# Residue replacements in a nanobody against a Sphingobium hemerythrin domain

The target was a hemerythrin domain-containing protein from an unclassified Sphingobium.

Target sequence: MDLDLLHTQHAEITVTARQLADAIAQPAQPAGIGQLRWRLARIVMTHLALEDRIVYPALQRSPDPEQRAQAALLQRQMGGLAQQFADYTAGWSDDRITREWPLFCAQTRVILEVLDARIALEDRFFTPILPELQRLMRG

Starting nanobody (VHH), numbered sequentially along the chain: QVQLVESGGGLVQAGGSLRLSCAASGFTSRFYILYWYRQAPGKEREWVAAIFGGFGFTEYADSVKGRFTISRDNAKNTVYLQMNSLKPEDTAVYYCYVKGSRDYWGQGTQVTVSA

Folding the sequences together gives this model.
């Protein structure tokens, strides 16, 4: 797994999430909500699976006890987000979004803030150690 | 099975405070987002606040920021909504809600704020 992939996925998620956040700030449903939502769901689920299966296990093998402790803390606080995002995505069909636009906007705002918090925490943790993280992921 | 039970509603004068509780049980994961919603008579259900199962992450509707505080007691698996500086427009039935494999709503607790 490549360092460029992790950064690319964070950047792609950030851009797509911002587009969706702008769309749900409107009082009425704009065109293209389904496409934005599908794109975000796909890239988020792929990214969280990469982290949960590869990145965090690699950090648990780090020789640095501070890296292991920080990885454990993040997993304890933010674990299960993939399942939460999957349940959110599955629960909001296109028909339901149209019928319940205000409720959809509220729930979407919350899950985007949780996602943003995870990415921000991960960027602060991963960026200073990226060469070592890439080595751990290879090994 | 998942169960959400609200309590702590009542009648209070404007400027007063109430603390609502939502006892959650039957979830297979502790990593859920719990929302508070409210519904006044003749109005649509309105989001109030949310808390994610991790420590310290909360979000609020603009209309309640600075007055309401959501918190969680993980040992009791209970979420609280502390409502301060209450106004008559806060009068509503308050519901806790979790989005899991399906929608889980509590039965609601009435909050009435008199002028």
């Amino acid at each position: 797994m490549d360092l460029d992939l992790l950064h690319t996925q964070h950047a792609e998620i950030t851009v797509t999430a911002r587009q969706l956040a702008d769309a749900i700030a409107q009082p009425a449903q704009p065109a293209g909500i389904g496409q934005l939502r599908w794109r975000l769901a796909r890239i988020v689920m792929t990214h969280l699976a990469l982290e949960d299966r590869i990145v965090y296990p690699a950090l648990q093998r780090s020789p640095d006890p501070e890296q292991r402790a920080q990885a454990a803390l993040l997993q304890r606080q933010m674990g299960g987000l993939a399942q939460q995002f999957a349940d959110y995505t599955a629960g909001w069909s296109d028909d339901r979004i149209t019928r319940e636009w205000p409720l959809f906007c509220a729930q979407t705002r919350v899950i985007l803030e949780v996602l943003d918090a995870r990415i921000a925490l991960e960027d602060r943790f991963f960026t200073p150690i990226l060469p070592e993280l890439q080595r751990l992921m290879r090994g | 099975q998942v169960q959400l039970v609200e309590s702590g509603g009542g009648l209070v004068q404007a400027g007063g405070s109430l603390r609502l509780s939502c006892a959650a049980s039957g979830f297979t994961s502790r990593f859920y987002i719990l929302y508070w919603y409210r519904q006044a008579p003749g109005k649509e259900r309105e989001w109030v606040a949310a808390i994610f199962g991790g420590f310290g992450f909360t979000e609020y509707a603009d209309s309640v920021k600075g007055r309401f505080t959501i918190s969680r007691d993980n040992a009791k698996n209970t979420v609280y909504l502390q409502m301060n500086s209450l106004k008559p427009e806060d009068t509503a039935v308050y519901y806790c809600y979790v989005k899991g494999s399906r929608d889980y709503w509590g039965q609601g607790t009435q909050v009435t704020v008199s002028a």

All structures and binding effects here are computed estimates that would need confirming by experiment.

## 1. A50S

The A50S mutant was predicted to lose much of its affinity relative to the starting design, the first template. Binder A50, in CDR2, had rested against target V110, and with serine there the nanobody could not be placed reliably. Serine adds only a hydroxyl, so the likely cost was burying a polar group against a hydrophobic one.

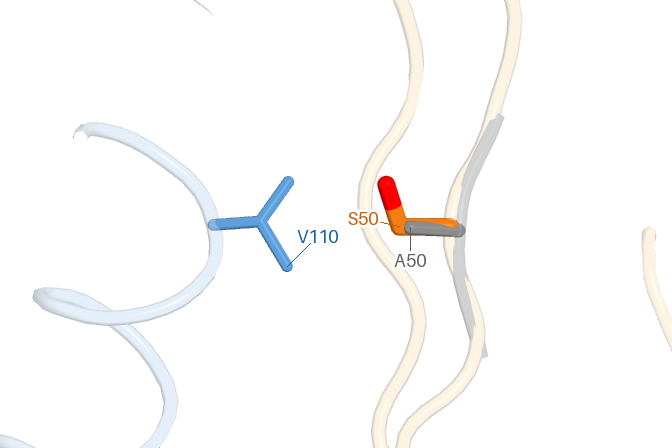
A50S overlaid on the template's pose beside target V110, with the old side chain gray, the new one orange and the target blue. Throughout, dashed lines are the polar contacts of just the one model drawn; some don't hold up in repeat predictions, and the text doesn't count them.

## 2. K99R

Predicted binding strength for K99R came out higher than for the template. In CDR3, the lysine had lain against target D87 and G91. Arginine kept the D87 contact and hydrogen-bonded to that residue's backbone. Its broad guanidinium group is a good hydrogen-bond donor, which probably outweighed sitting near the positive charge of target R96. K99R was carried forward.

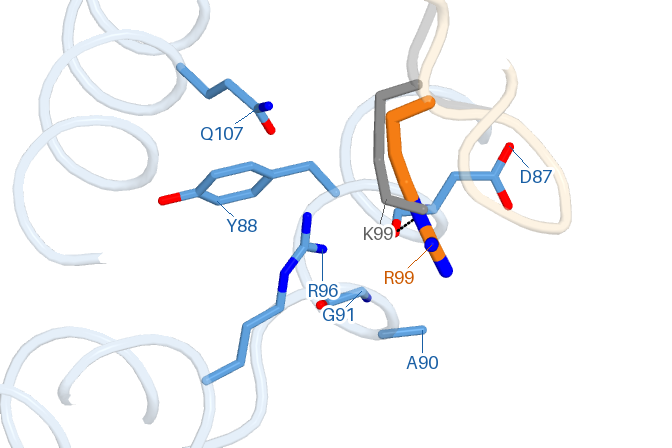
K99R with target D87, G91, R96 and their neighbours.

## 3. F52Y/Y97V

With F52Y/Y97V engineered in, the binder was expected to be a far looser partner than the template. Binder F52 had contacted target V114, while binder Y97 both touched and hydrogen-bonded to target Q107. The mutant had no dependable binding mode. Either an added hydroxyl at a hydrophobic contact or the loss of the Y97 side chain could have been responsible.

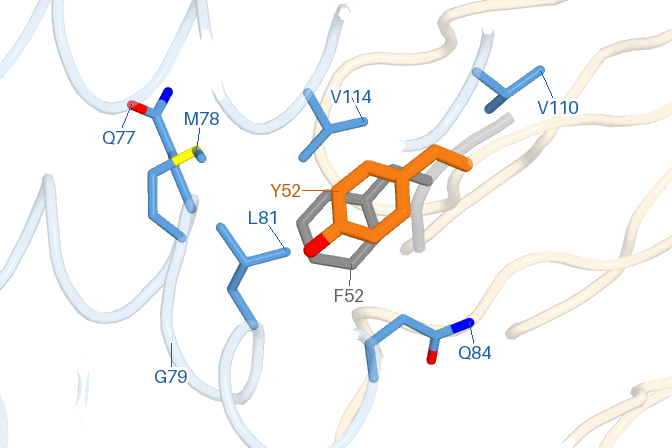
F52Y among target residues including M78, L81 and V114.

## 4. R30K/F52T

For R30K/F52T, binding was expected to decrease sharply relative to the template. Binder R30 had no consistent partner on the target, whereas F52 covered target V114. Trading that ring for a small, polar threonine looked the likelier cause, but the replacements came together and gave no trustworthy complex to inspect.

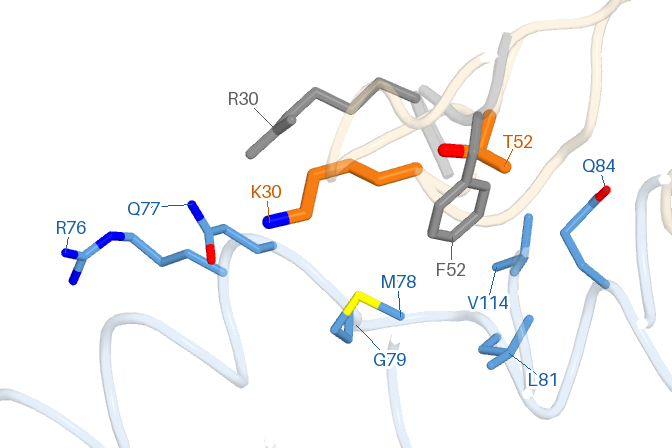
R30K/F52T overlaid on the template's pose, with target R76, M78, L81 and V114.

## 5. S101P

With S101P, the modelled binder gripped the target about as well as the template did. Serine and proline at this CDR3 position both just grazed target D87, and binder R99 lost its packing against that residue. The loop apparently tolerated proline's restricted backbone without profiting from it, and the template kept serine.

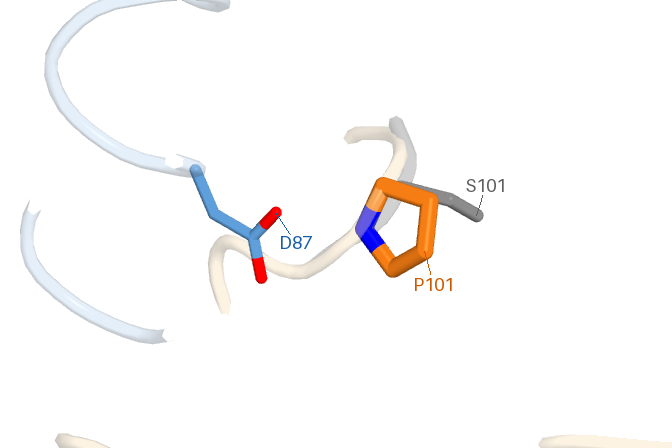
S101P beside target D87.

## 6. R30G/F52Y

The computed interaction of R30G/F52Y lost a great deal of strength against the template, and no convincing complex emerged. Of the two original binder residues, only F52 had made a steady contact, with target V114. Suspicion of F52Y grew, although glycine at position 30 might also have loosened CDR1.

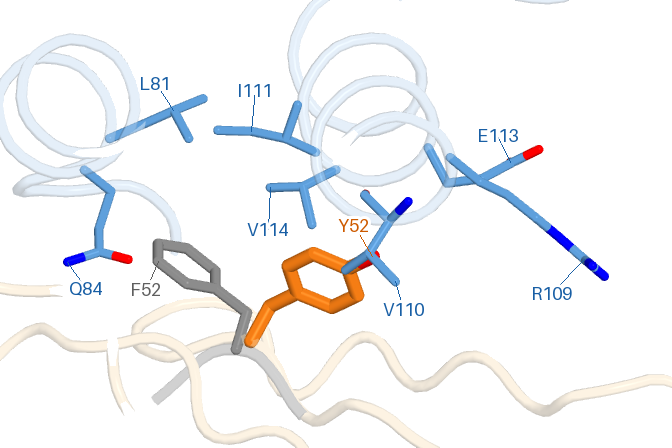
F52Y overlaid on the template's pose, with target L81, Q84, V110 and V114.

## 7. A50P/F52Y

The A50P/F52Y mutant was predicted to have far less affinity than the template. Binder A50 and F52 had met target V110 and V114, one helical turn apart, and replacing both left the docking uncertain. Proline could have distorted the strand leading into CDR2, but its effect could not be separated from the tyrosine's.

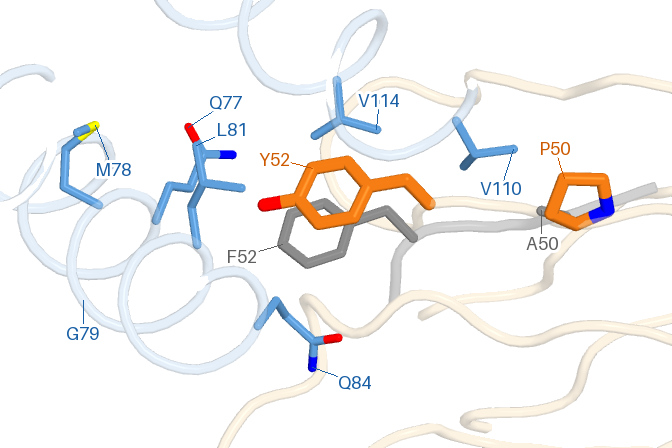
A50P/F52Y with target M78, L81, V110 and V114.

## 8. Y32R/F57V

Modelled binding for Y32R/F57V appeared stronger than for the template. Binder Y32 had only brushed target Q84, while arginine lay against it and formed a salt bridge with target D87. In CDR2, the smaller V57 kept phenylalanine's contacts with target E113 and V114 but gave up A117. Binder I33 and F55 also gained contact with target V114.

The new charge pair was an attractive explanation, as was a closer fit around V114, but neither replacement was tested alone. Both entered the template.

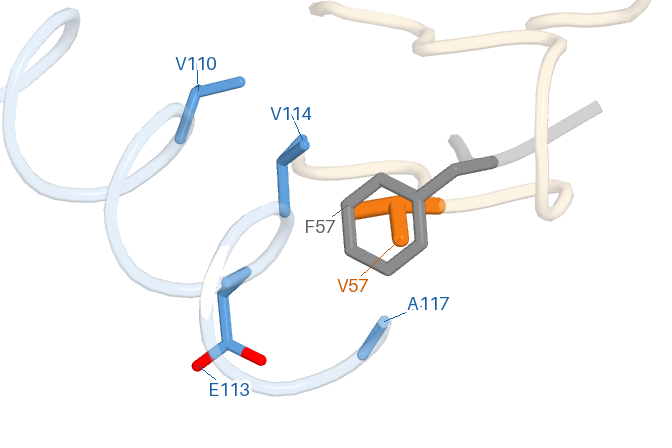
F57V with target V110, E113, V114 and A117.

## 9. G54F

Building in G54F was predicted to give the target a much looser partner than the template. Binder G54 had skimmed target Q77, and the mutant found no well-defined position. There may have been no room for a ring, or the CDR2 turn may have needed backbone angles that only glycine adopts easily.

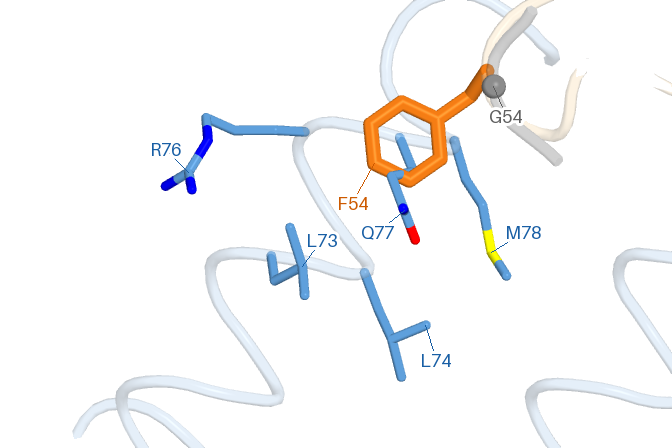
G54F overlaid on the template's pose, near target R76, Q77 and M78.

## 10. F31G/I33L

Once F31G/I33L was introduced, binding was expected to fall relative to the template. Binder F31 had lightly touched target R76, G80 and Q84, and glycine instead made a backbone hydrogen bond to Q84. L33 retained isoleucine's backbone bond to Q84 and its contacts with target I111 and V114, but no longer packed against Q84 or V110.

Elsewhere, binder R32 lost its salt bridge to target D87 and binder F55 came off target V114, suggesting that the disturbance spread beyond the replaced residues.

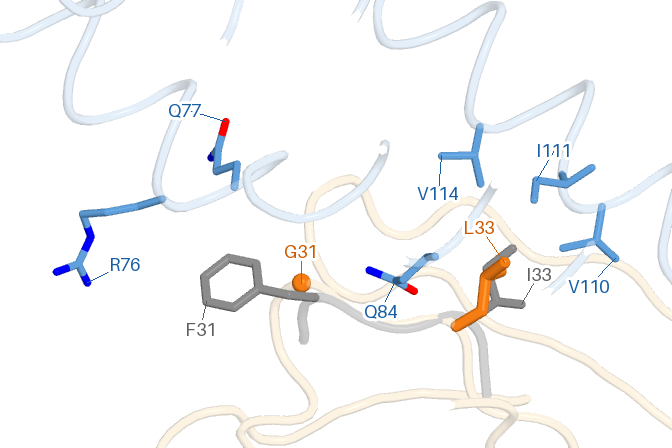
F31G/I33L with target R76, Q84, V110, I111 and V114.

## 11. F52Y

With F52Y alone, the binder's computed grip was far worse than the template's. Phenylalanine had sat against target V114, and tyrosine gave no credible bound arrangement. One hydroxyl was therefore enough, and could account for the earlier mutants containing F52Y. Together with the threonine result, this suggested a site that wants a wholly nonpolar side chain.

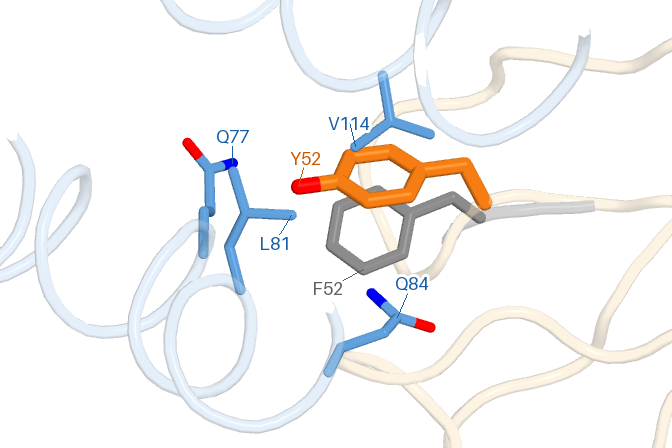
F52Y overlaid on the template's pose, with target Q77, L81, Q84 and V114.

## 12. I33L

The modelled interaction of I33L was much weaker than the template's. Isoleucine had touched target Q84, V110, I111 and V114, but leucine kept only V110 and the backbone bond to Q84. Binder F55 also lost target V114 and R118, and binder E59 lost its salt bridge to target R109.

The two side chains are isomers, so isoleucine's beta-branched shape probably mattered. Leucine had cost less alongside F31G, perhaps because glycine let CDR1 adjust.

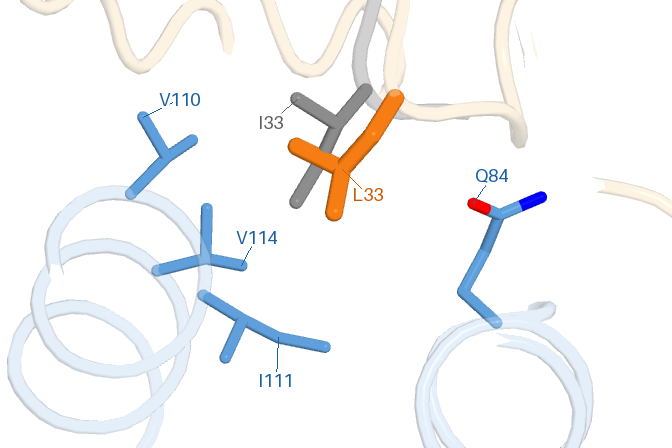
I33L with target Q84, V110, I111 and V114.

## 13. S101G

The S101G mutant was predicted to lose affinity relative to the template. Glycine made the same marginal contact with target D87 as serine, so the contacts did not explain the drop. Extra flexibility in CDR3 was a possible cause, consistent with rigid proline having been tolerated here.

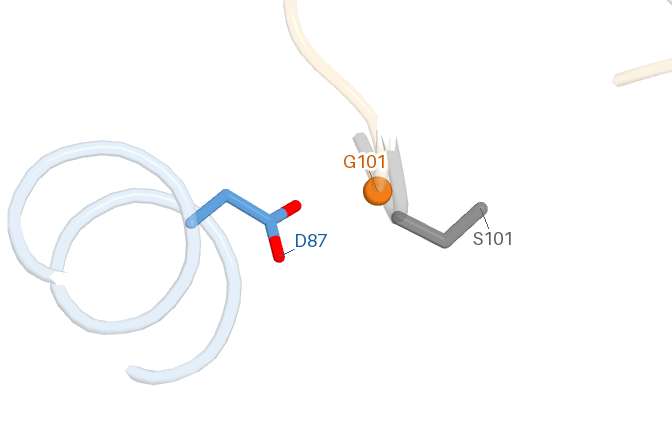
S101G beside target D87.

## 14. D103T

Computed binding strength for D103T was far lower than for the template. Binder D103 had formed a salt bridge with target R96, and the mutant could not be docked with any certainty. Neutral threonine cannot replace that charge pair. The aspartate may also have offset the repulsion between target R96 and binder R99.

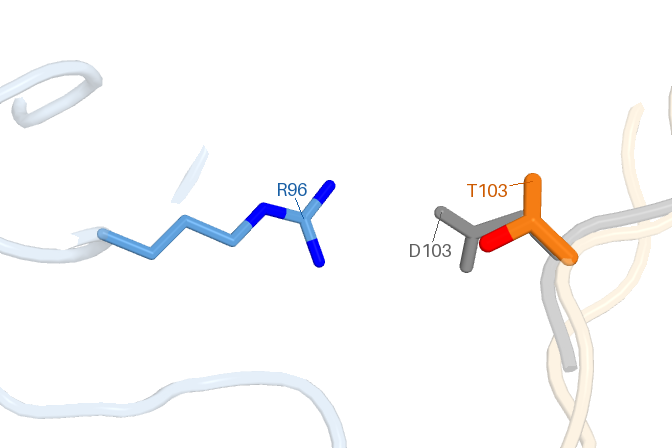
D103T overlaid on the template's pose beside target R96.

## 15. L34M/F55L

With L34M/F55L engineered in, the target was predicted to find the binder a tighter partner than the template. Binder position 34 made no lasting target contact before or after. F55 had spread over target Q77, M78, V114, A117, R118 and L121, whereas leucine touched only M78, A117 and R118. Meanwhile, binder F31 gained a backbone hydrogen bond to target Q84.

A smaller hydrophobe may have seated the loops better, or methionine may have adjusted CDR1 from within. Their contributions were not separated, and both were carried forward.

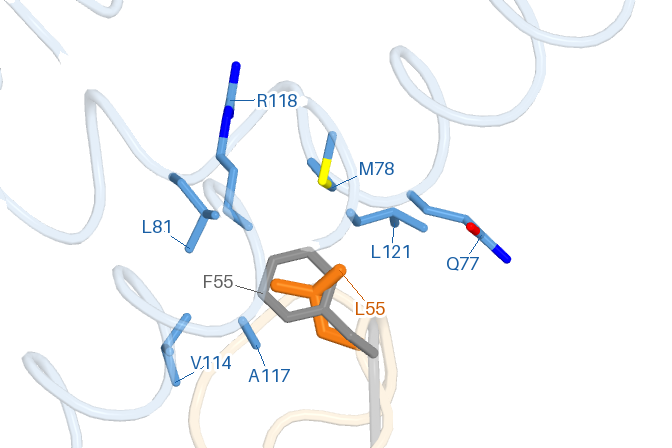
F55L with target M78, A117, R118 and their neighbours.

## 16. R30S

For R30S, binding was expected to increase relative to the template. The binder's arginine had held no stable contact, serine just reached target R76, and binder I33 lost contact with target V110. Those changes hardly explained a gain, though removing a bulky positive residue near R76 may have eased repulsion. R30S joined the template.

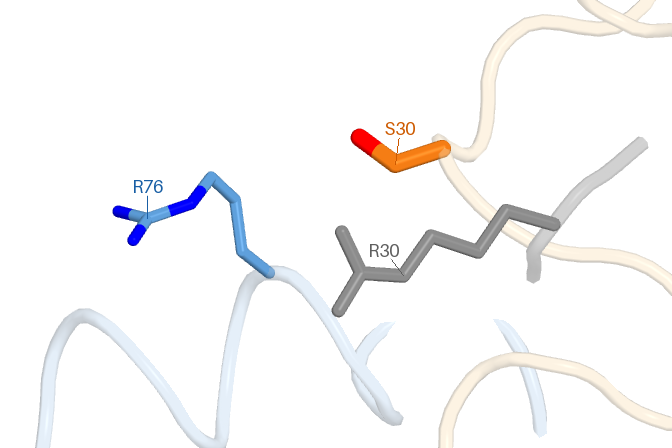
R30S beside target R76, with the previous binder overlaid on the new pose.

## 17. L55N

With L55N, the binder was modelled as gripping far worse than the template. Asparagine kept leucine's contact with target M78 but lost A117 and R118. Binder F31 lost target Q77 and its backbone bond to Q84, and the salt bridge from binder E59 to target R109 disappeared.

Binder R32 bridged to target D87 again and binder I33 regained target V110, but these did not compensate. A polar amide probably suited this patch poorly, since both leucine and phenylalanine had been accommodated.

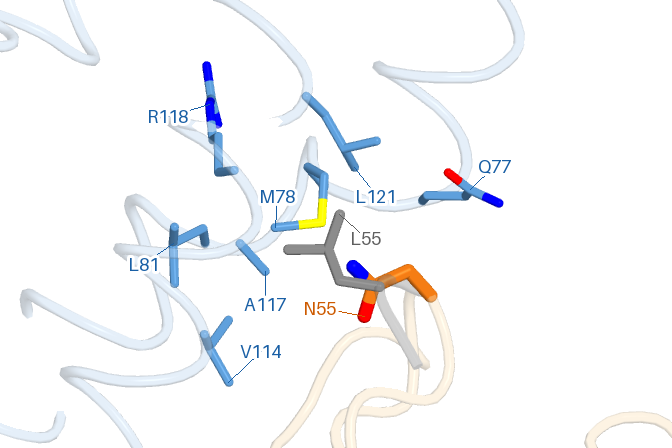
L55N with target M78, V114, A117 and R118.

## 18. Y97K

The predicted interaction of Y97K lost much of the template's strength. Binder Y97 had leaned on target Q107, and lysine left the complex poorly defined. A flexible, charged chain was probably a bad substitute for a flat ring against this neutral residue.

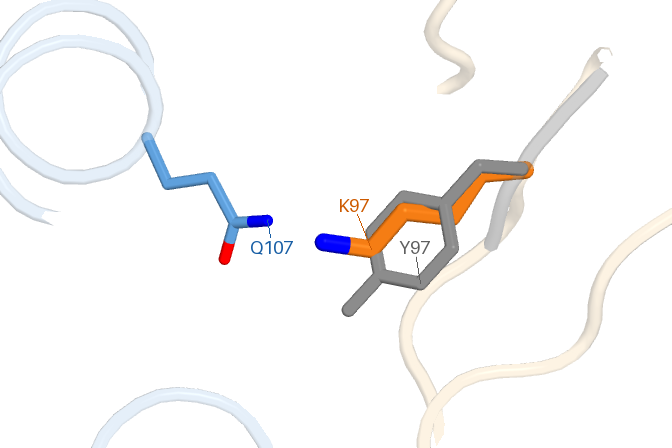
Y97K overlaid on the template's pose beside target Q107.

## The best design and what the predictions favor

The best design was mutant 16, carrying R30S/Y32R/L34M/F55L/F57V/K99R. It was predicted to bind far better than the start, with a confidently modelled interface.

Final sequence: QVQLVESGGGLVQAGGSLRLSCAASGFTSSFRIMYWYRQAPGKEREWVAAIFGGLGVTEYADSVKGRFTISRDNAKNTVYLQMNSLKPEDTAVYYCYVRGSRDYWGQGTQVTVSA

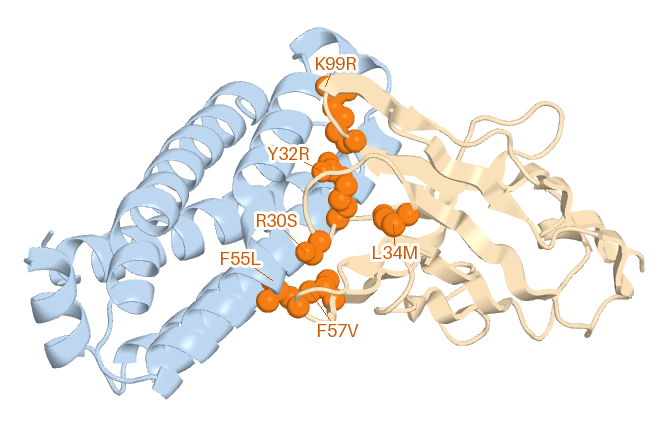
The whole final complex, with the target pale blue, the binder pale orange and side chains that differ from the start as orange spheres.

The predictions favor a closely fitted, nonpolar centre against the target's helices. In the binder, that means I33 on target V114, A50 on V110, F52 on M78, L81 and V114, and a hydrophobe such as L55 on M78, A117 and R118. The binder's aromatic Y97 belongs against target Q107. Binder Y35, Y37 and W47 covered the stretch from target L103 to V110, though they were never varied.

Around that centre, the predictions favor matched polar partners: binder D103 with target R96, binder R99 with the backbone of target D87, and the CDR1 backbone with target Q84. Binder E59 paired with target R109 but was not tested directly. Serine is preferred to arginine at binder position 30, while R32/V57 and M34/L55 are supported as gains only in pairs.

The replacements to avoid in the binder are polar groups at 50, 52 or 55, leucine at 33, a bulky ring at 54, lysine at 97, glycine at 101 and loss of the acid at 103. At the centre of this interface, even one added hydroxyl or one shifted methyl group carried a large predicted cost.